Antibody Fv variants against a Noviherbaspirillum HMA domain

The target was an HMA domain-containing protein from Noviherbaspirillum.

Target sequence: MQTETLKINGMSSDACGENVKRALESLDGVASASVSVSCNKAVVQFDEQRLARPQLVAAIKQAGYGVVGVRAIDLSGSGGGSCCGGGCG

Starting Fv, numbered sequentially along each chain: VH: EVKLVESGGDLVKPGGSLKLSCAASGFTFRFYRMSWVRQTPDKRLEWVATIQAILSITYYPDSVKGRFTISRDNAKNTLYLQMSSLKSEDTAMYYCARDMGGPYYAMDYWGQGTTVTVSS VL: DIELTQSPSSLTVTAGEKVTMSCKSSQSLYSSSFKKDYLTWYQQKPGQPPKLLIYWASTRHSGVPDRFTGSGSGRDFTLTISSVQAEDLAVYYCQNEYRNSYTFGAGTKLELK

Predicted complex (target, then binder):
Amino acid sequence: MQTETLKINGMSSDACGENVKRALESLDGVASASVSVSCNKAVVQFDEQRLARPQLVAAIKQAGYGVVGVRAIDLSGSGGGSCCGGGCG
Amino acid sequence: EVKLVESGGDLVKPGGSLKLSCAASGFTFRFYRMSWVRQTPDKRLEWVATIQAILSITYYPDSVKGRFTISRDNAKNTLYLQMSSLKSEDTAMYYCARDMGGPYYAMDYWGQGTTVTVSS
Amino acid sequence: DIELTQSPSSLTVTAGEKVTMSCKSSQSLYSSSFKKDYLTWYQQKPGQPPKLLIYWASTRHSGVPDRFTGSGSGRDFTLTISSVQAEDLAVYYCQNEYRNSYTFGAGTKLELK
């Protein structure tokens, strides 16, 4: 069982978040999906013997939303930059 | 209300082809894994095909692999089963089922079925 | 390939009796990832499609009466009906999932006197 955090573009409402959650949960091997519209994130717990990150990304894209990759340039920001840690609401 | 209505069952000769349809309503079709299950005259149930929701990956038992093709049209809320090289052993009632998928792997709604008879 | 063996093949009982039927698997159906057994029970009444009763060996589907209880783990599973009613006349099937394939048992036919 692994946990993956995905940054998501294009979620503008709670309805968008529910669609992303349902798309992720429709994958065989997803145990849970937690989607924050305000933080533009999804946190997915899944069986790595049935799924991998590429399938999670594909499901979000198929649902009509973008997935932002982590780049080395993006990692050079200030430490502790998670928006869900206390300010997401 | 979840509703599944199969159609297209017929009498066909061995070696023939037939396409079954399943019209779905009452739920968001594109988010559900869908399966075909058949019931032979001796009342045994046999899984025939599955198609995943979002990624549309398909699975078949060896008994029909290469002869049957499951597909879906999410814009029309319709599931299909294309059958070819039909044999007398394929004679059955064919059910369309909504599949809960992982981690459940249970079929929570079934249609009324459509009958396929393969006979010379 | 997994085999599911249901026993008995048929039962004849009086309304109000407790009924127990068995489904045995050739291999363990337990998933360590989800900590659940992938064993499902269906009810099929005469002239009707199958209906989902129980999934994960022991979890009742929505709307299923409390008299239906699933139990067991690993390879040995049981469906119990605590007080059989006339409407329970049906064939009961178990089903598993293994590597994206489904297998059904041959069924147990329940008849009432």

Every structure and binding effect here was computed, and however plausible, none was measured.

1. The first replacement was heavy Y105Q. In the starting design, this CDR-H3 tyrosine lay against target D28 and R50 and hydrogen-bonded to R50. Swapping in glutamine gave a weaker predicted binder. Q105 only grazed R50 and the pose shifted, adding contacts with target R22, E25 and A63 but breaking the hold of heavy R33 and Q52 on target D28. The flat ring had probably braced this charged patch better than a flexible amide could.

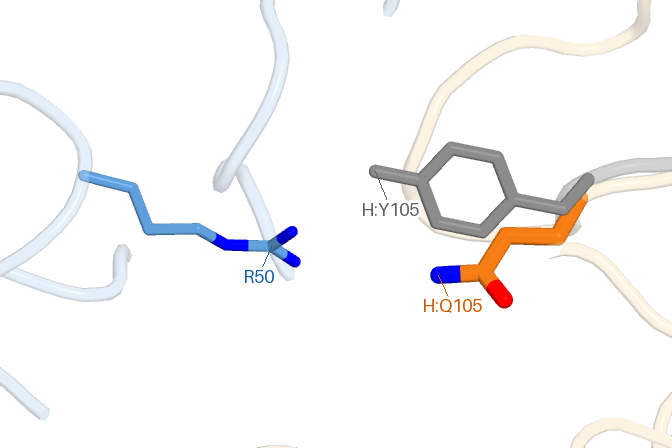
Heavy Y105Q near target R50, with the old binder laid onto the new pose, the old side chain gray, the new one orange and target residues blue. Here and below, any dashes link polar atoms that lie close in one sampled model; the text goes by what most predictions agree on, which may be fewer bonds.

2. Heavy L55T replaced a CDR-H2 leucine that nestled against target L27, Q55 and A58. The model said it greatly weakened the interface, and no reliable pose emerged. Threonine is shorter and more polar, so it likely could not cover this largely hydrophobic surface.

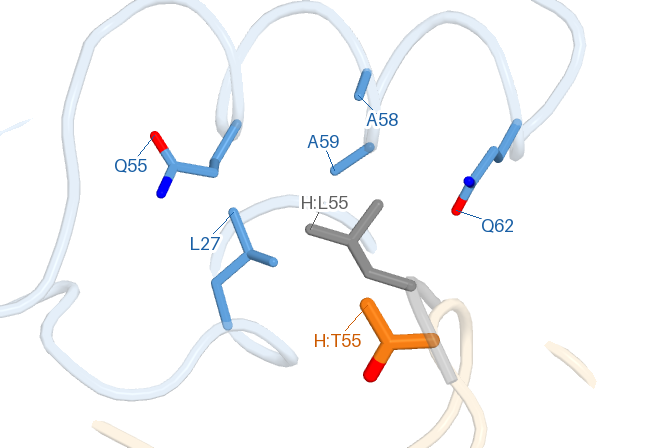
Heavy L55T with target L27, Q55, A58, A59 and Q62.

3. Heavy R30S removed a CDR-H1 arginine that only brushed target N19. Following the replacement, the complex showed impaired predicted binding. The serine made no lasting target contact. Elsewhere, heavy I54 and Y105 gained contacts, while heavy F31 lost target A23 and heavy R33 and Q52 loosened on target D28. The effect may have been indirect, since the arginine's own contact hardly explained it.

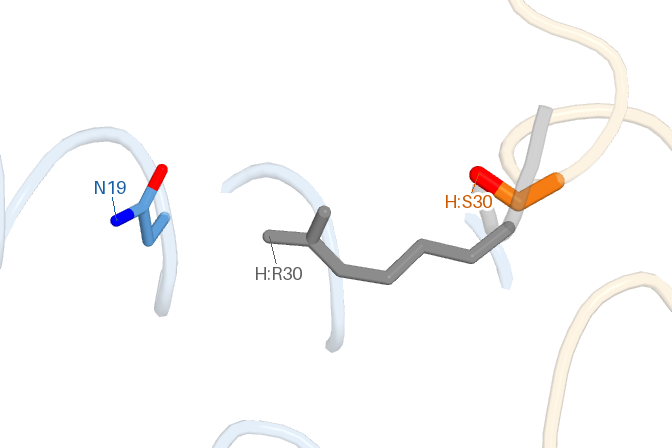
Heavy R30S with target N19.

4. Heavy R33V/light F34A changed both chains. Heavy R33 formed a salt bridge with target D28, and light F34, in CDR-L1, spread across target M1, G29, V30, A31 and D47. Checked in silico, the pair looked like a major downgrade, with no dependable pose. Losing either the charge pair or the broad aromatic contact could have been responsible.

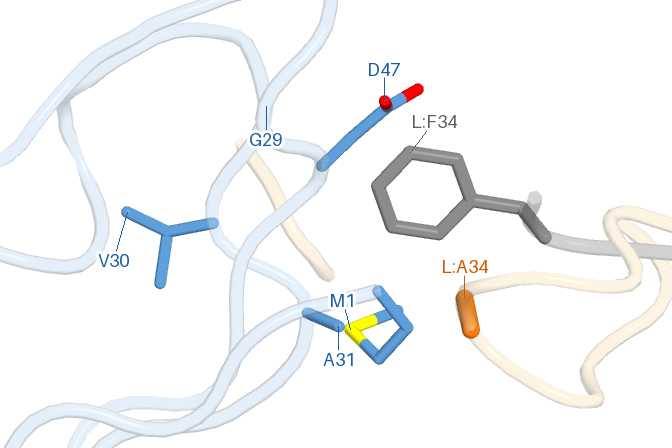
Light F34A with target M1, G29, V30, A31 and D47.

5. Heavy F31N/Y32H altered neighbors in CDR-H1. F31 rested on R22 and A23 in a target helix, while Y32 just reached R22. With these replacements, the binder was expected to bind much less tightly, and its placement became uncertain. Loss of the phenyl ring's nonpolar contact was a plausible cause, though Y32H may have contributed.

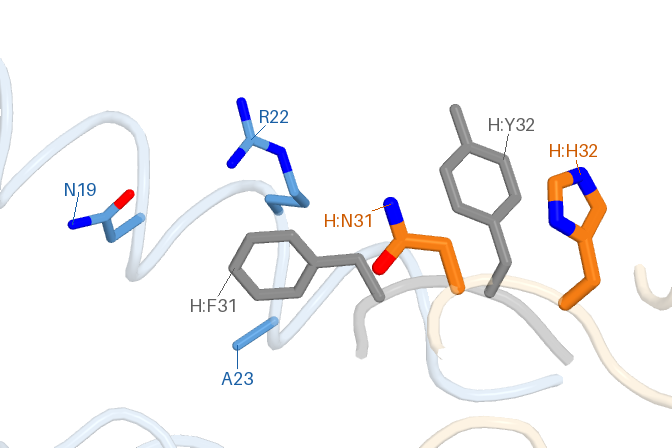
Heavy F31N/Y32H with target N19, R22 and A23.

6. Heavy G101N/light E97D replaced a CDR-H3 glycine at the edge of target D28 and a CDR-L3 glutamate salt-bridged to target R50. The pair seemed unfavorable to predicted binding. N101 merely skimmed target E25 and S26, and D97 no longer bridged to R50. Heavy G102 and Y105 lost hydrogen bonds to target D28 and R50, respectively, though Y105 gained one to the target G29 backbone. Aspartate, one carbon shorter than glutamate, may have lacked the reach, but its effect was not isolated.

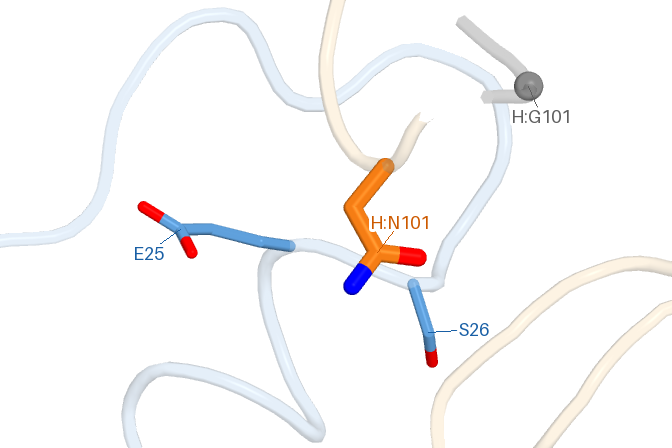
Heavy G101N with target E25 and S26, the old binder laid onto the new pose.

7. Heavy L55F/light E97D enlarged the leucine on target L27, Q55 and A58 and shortened the glutamate paired with target R50. Swapping these in produced a far weaker predicted binder that could not be placed reliably. A rigid ring may have fitted poorly where leucine sat, although the shorter acid was also a suspect.

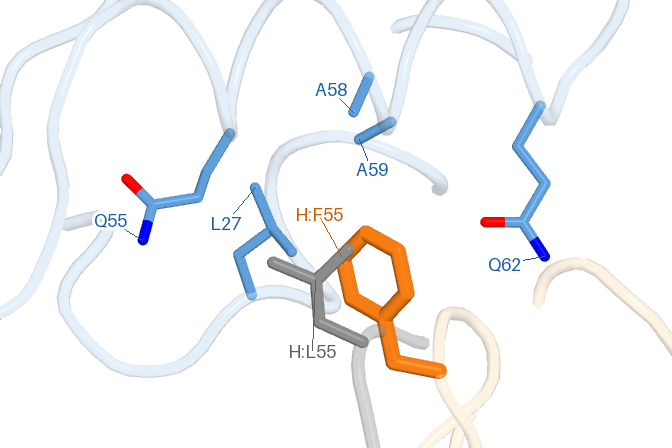
Heavy L55F with target L27, Q55, A58, A59 and Q62.

8. Heavy I54L/Y105F involved the CDR-H2 isoleucine on target A23, A59 and Q62 and the tyrosine on target D28 and R50. The model said interface strength stayed about the same, so the parent was kept. L54 held A23 and A59 but not Q62, and F105 still lay against D28 and R50 without the hydrogen bond. This suggested that the ring mattered more than its hydroxyl.

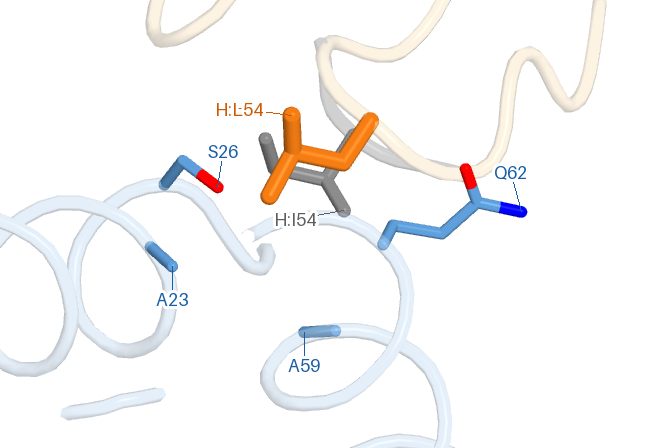
Heavy I54L with target A23, S26, A59 and Q62.

9. Heavy A53V/light N100Y enlarged two residues with marginal contacts, A53 at target S26 and N100 at target D28 and R50. Following the replacements, the complex showed reduced predicted binding and had no well-defined pose. Crowding at either site was possible, but the original contacts offered little explanation.

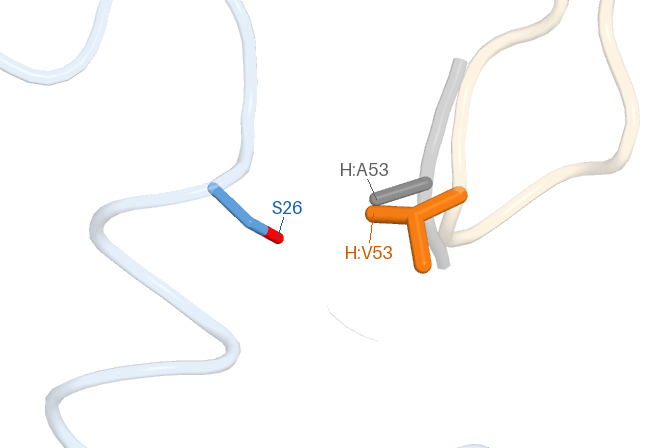
Heavy A53V with target S26, the variant laid onto the earlier design's pose.

10. Heavy F31Q/I54F replaced the ring on target R22 and A23 and the isoleucine on target A23, A59 and Q62. In silico, this looked like a severe downgrade, and no convincing complex formed. Both residues had shared A23, so making one polar and the other bulkier may have spoiled their joint fit.

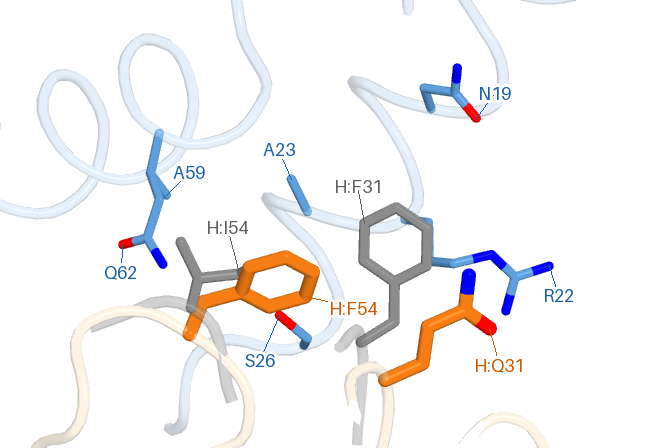
Heavy F31Q/I54F with target N19, R22, A23, S26, A59 and Q62.

11. Heavy R33K/light S33R changed the arginine paired with target D28 and a CDR-L1 serine hydrogen-bonded to target D47. With both, the binder was expected to bind less tightly, and its pose was unresolved. Lysine kept the charge but lacked arginine's forked hydrogen-bonding group, while the new arginine may have been too large despite the acid nearby. Either could have caused the drop.

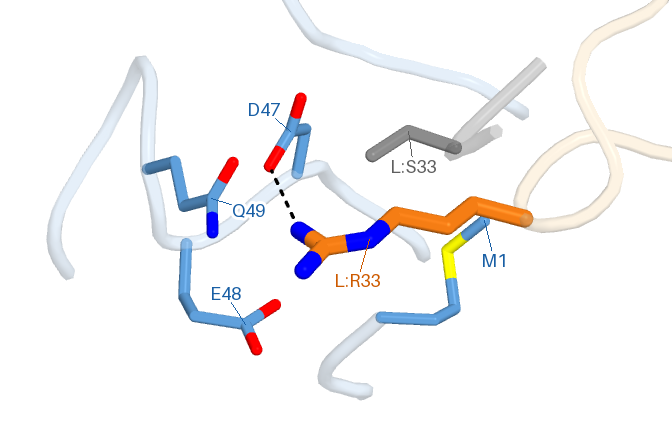
Light S33R with target M1, D47, E48 and Q49.

12. Light S33L changed only the serine that sat against target D47 and hydrogen-bonded to it. In the parent, this seemed highly unfavorable to predicted binding, leaving no trustworthy pose. Leucine added bulk and offered the carboxylate no polar partner. Together with variant 11, this pointed to a preference for a small hydrogen-bond donor.

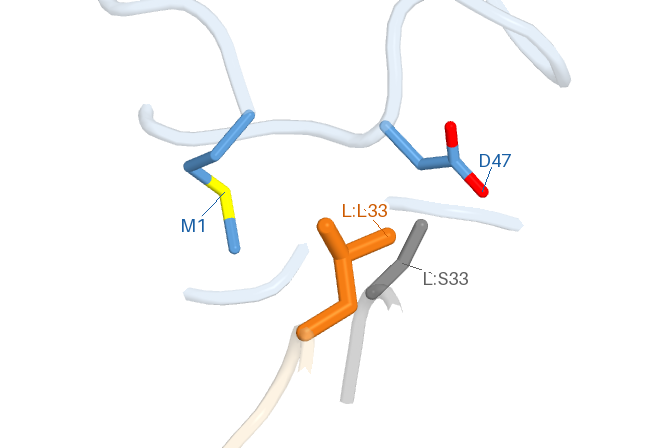
Light S33L with target M1 and D47.

13. Heavy G102K/Y105D replaced a glycine whose backbone hydrogen-bonded to target D28 and the tyrosine on target D28 and R50. Swapping them in left a much weaker predicted binder with no settled position. Aspartate removed the ring and may have repelled D28, while lysine may have distorted the loop at the glycine.

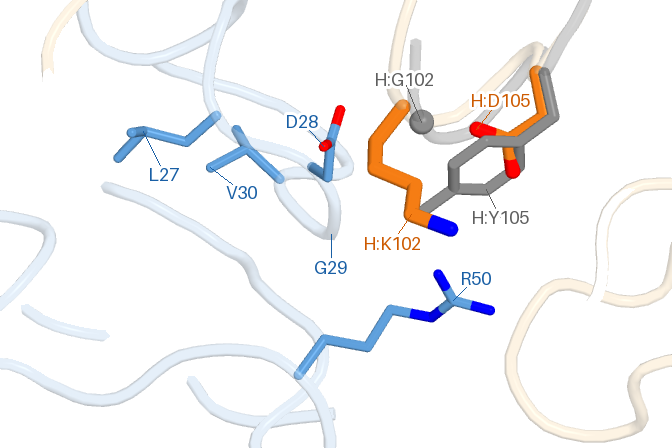
Heavy G102K/Y105D with target L27, D28, G29, V30 and R50, the variant laid onto the earlier design's pose.

14. Heavy G101K added a long, basic side chain where glycine had only skirted target D28. The model said it strengthened the interface, and this variant became the parent. K101 leaned on target S26, as did heavy F31, while heavy I54 lost side-chain packing against target Q62. Lysine probably reached surface that glycine could not. Its charge may also have suited nearby target E25 and D28, although no salt bridge appeared.

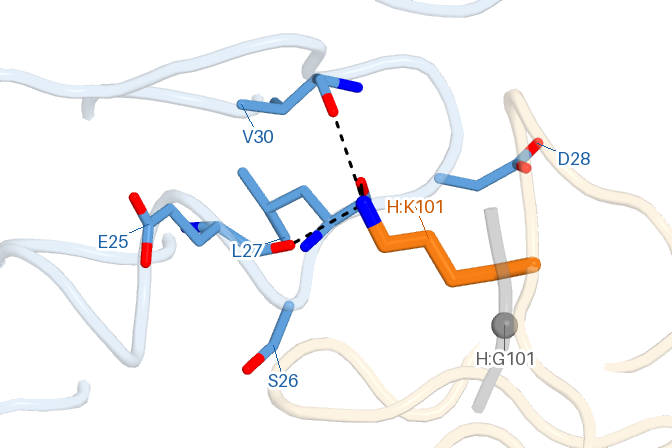
Heavy G101K with target E25, S26, L27, D28 and V30.

15. Heavy F31Y/I54V was made in the new parent. There, F31 covered target R22, A23 and S26, and I54 touched target A23, S26, L27 and A59. Their backbones hydrogen-bonded to S26 and Q62, respectively. Following the replacements, predicted binding was impaired. Y31 kept the packing but lost the bond to S26. V54 held A59 and Q62 but let go of A23, S26 and L27. Valine may have been too short to span the patch, though the tyrosine could have shared the blame.

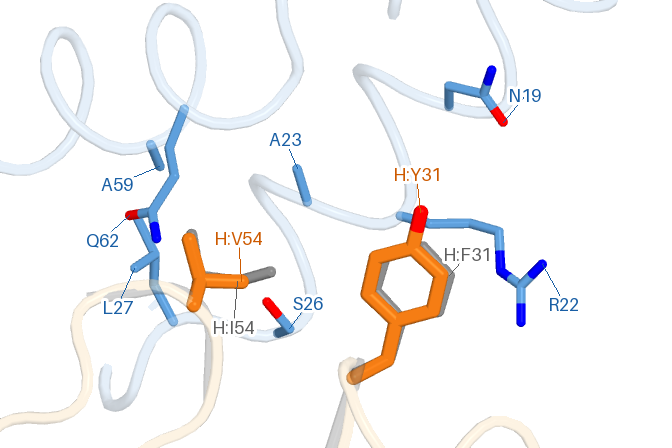
Heavy F31Y/I54V with target N19, R22, A23, S26, L27, A59 and Q62.

16. Light E97D/N100L changed the glutamate bridging to target R50 and the asparagine on the fringe of target D28 and R50. Checked in silico, it looked like a large downgrade, with no credible pose. A shorter acid and a hydrophobic neighbor plausibly suited this charged patch poorly. E97D had featured in three weaker variants, but never alone.

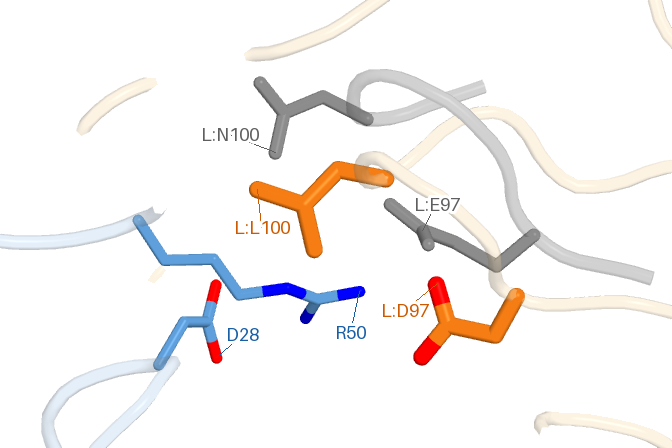
Light E97D/N100L with target D28 and R50.

17. Heavy K101R replaced the lysine resting on target S26. With arginine, the binder was expected to bind about as tightly, and lysine stayed in the parent. R101 hydrogen-bonded to the backbone of target E25 and V30, while heavy F31 lost its packing on S26. These changes may have offset each other, and either long, basic residue appeared to fit.

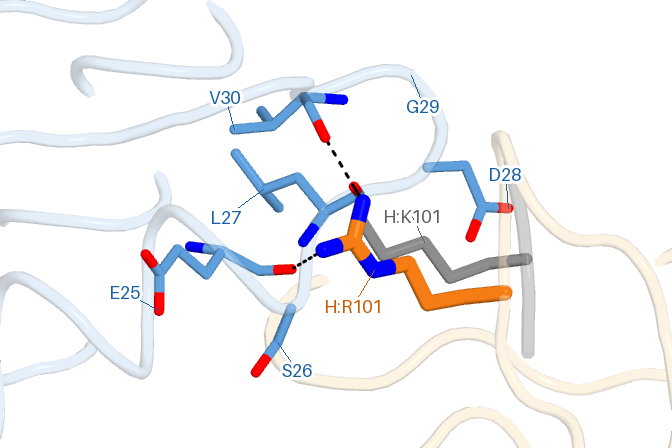
Heavy K101R with target E25, S26, L27, D28, G29 and V30.

18. Heavy T28N/Y105H replaced a CDR-H1 threonine that only grazed target R22 in this parent, and the tyrosine that touched and hydrogen-bonded to both target D28 and R50. The pair seemed favorable to predicted binding and was carried forward. N28 remained marginal at R22. H105 kept both hydrogen bonds and the packing on R50, and light N100 gained a hydrogen bond to target D28. A smaller polar ring may have made room for that bond, but neither replacement was tested alone.

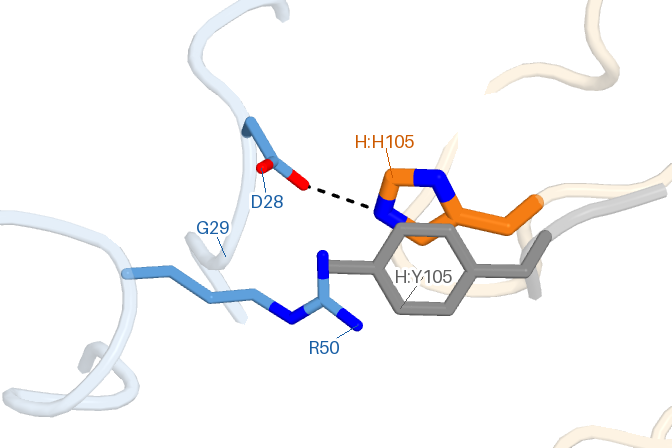
Heavy Y105H with target D28, G29 and R50.

The best design overall was variant 18, carrying heavy T28N/G101K/Y105H. It had a confidently modelled interface and was predicted to bind far better than the start.

Final sequence: VH: EVKLVESGGDLVKPGGSLKLSCAASGFNFRFYRMSWVRQTPDKRLEWVATIQAILSITYYPDSVKGRFTISRDNAKNTLYLQMSSLKSEDTAMYYCARDMKGPYHAMDYWGQGTTVTVSS VL: DIELTQSPSSLTVTAGEKVTMSCKSSQSLYSSSFKKDYLTWYQQKPGQPPKLLIYWASTRHSGVPDRFTGSGSGRDFTLTISSVQAEDLAVYYCQNEYRNSYTFGAGTKLELK

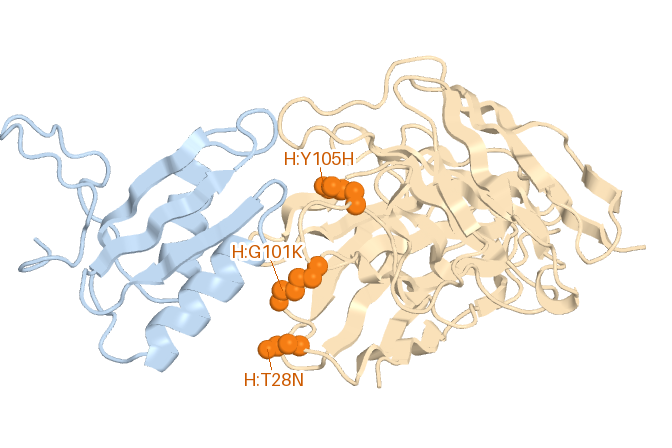
The final complex, with the target pale blue, the binder pale orange and side chains that differ from the start shown as orange spheres.

On the target's helical surface, the predictions favored nonpolar side chains of the right size: phenylalanine at heavy 31 against target R22, A23 and S26, isoleucine or perhaps leucine at heavy 54 against target A23 and A59, and leucine at heavy 55 against target L27, Q55, A58 and A59.

Around target D28 and R50, they favored a polar network. Heavy R33 and light N100 met D28, light E97 paired with R50, and a ring at heavy 105, histidine in the best design, engaged both. A long, basic residue at heavy 101 helped, although its contact was not prominent in the final model. Near target M1, A31 and D47, the preferred arrangement was aromatic light F34 beside small, polar light S33.

The clearest things to avoid, each modelled alone, were threonine at heavy 55, leucine at light 33, glutamine at heavy 105 and serine at heavy 30. On the weaker evidence of paired replacements, the predictions also disfavored shortening light E97, replacing heavy R33 or G102, shrinking light F34, making heavy 31 polar and putting phenylalanine at heavy 54 or 55.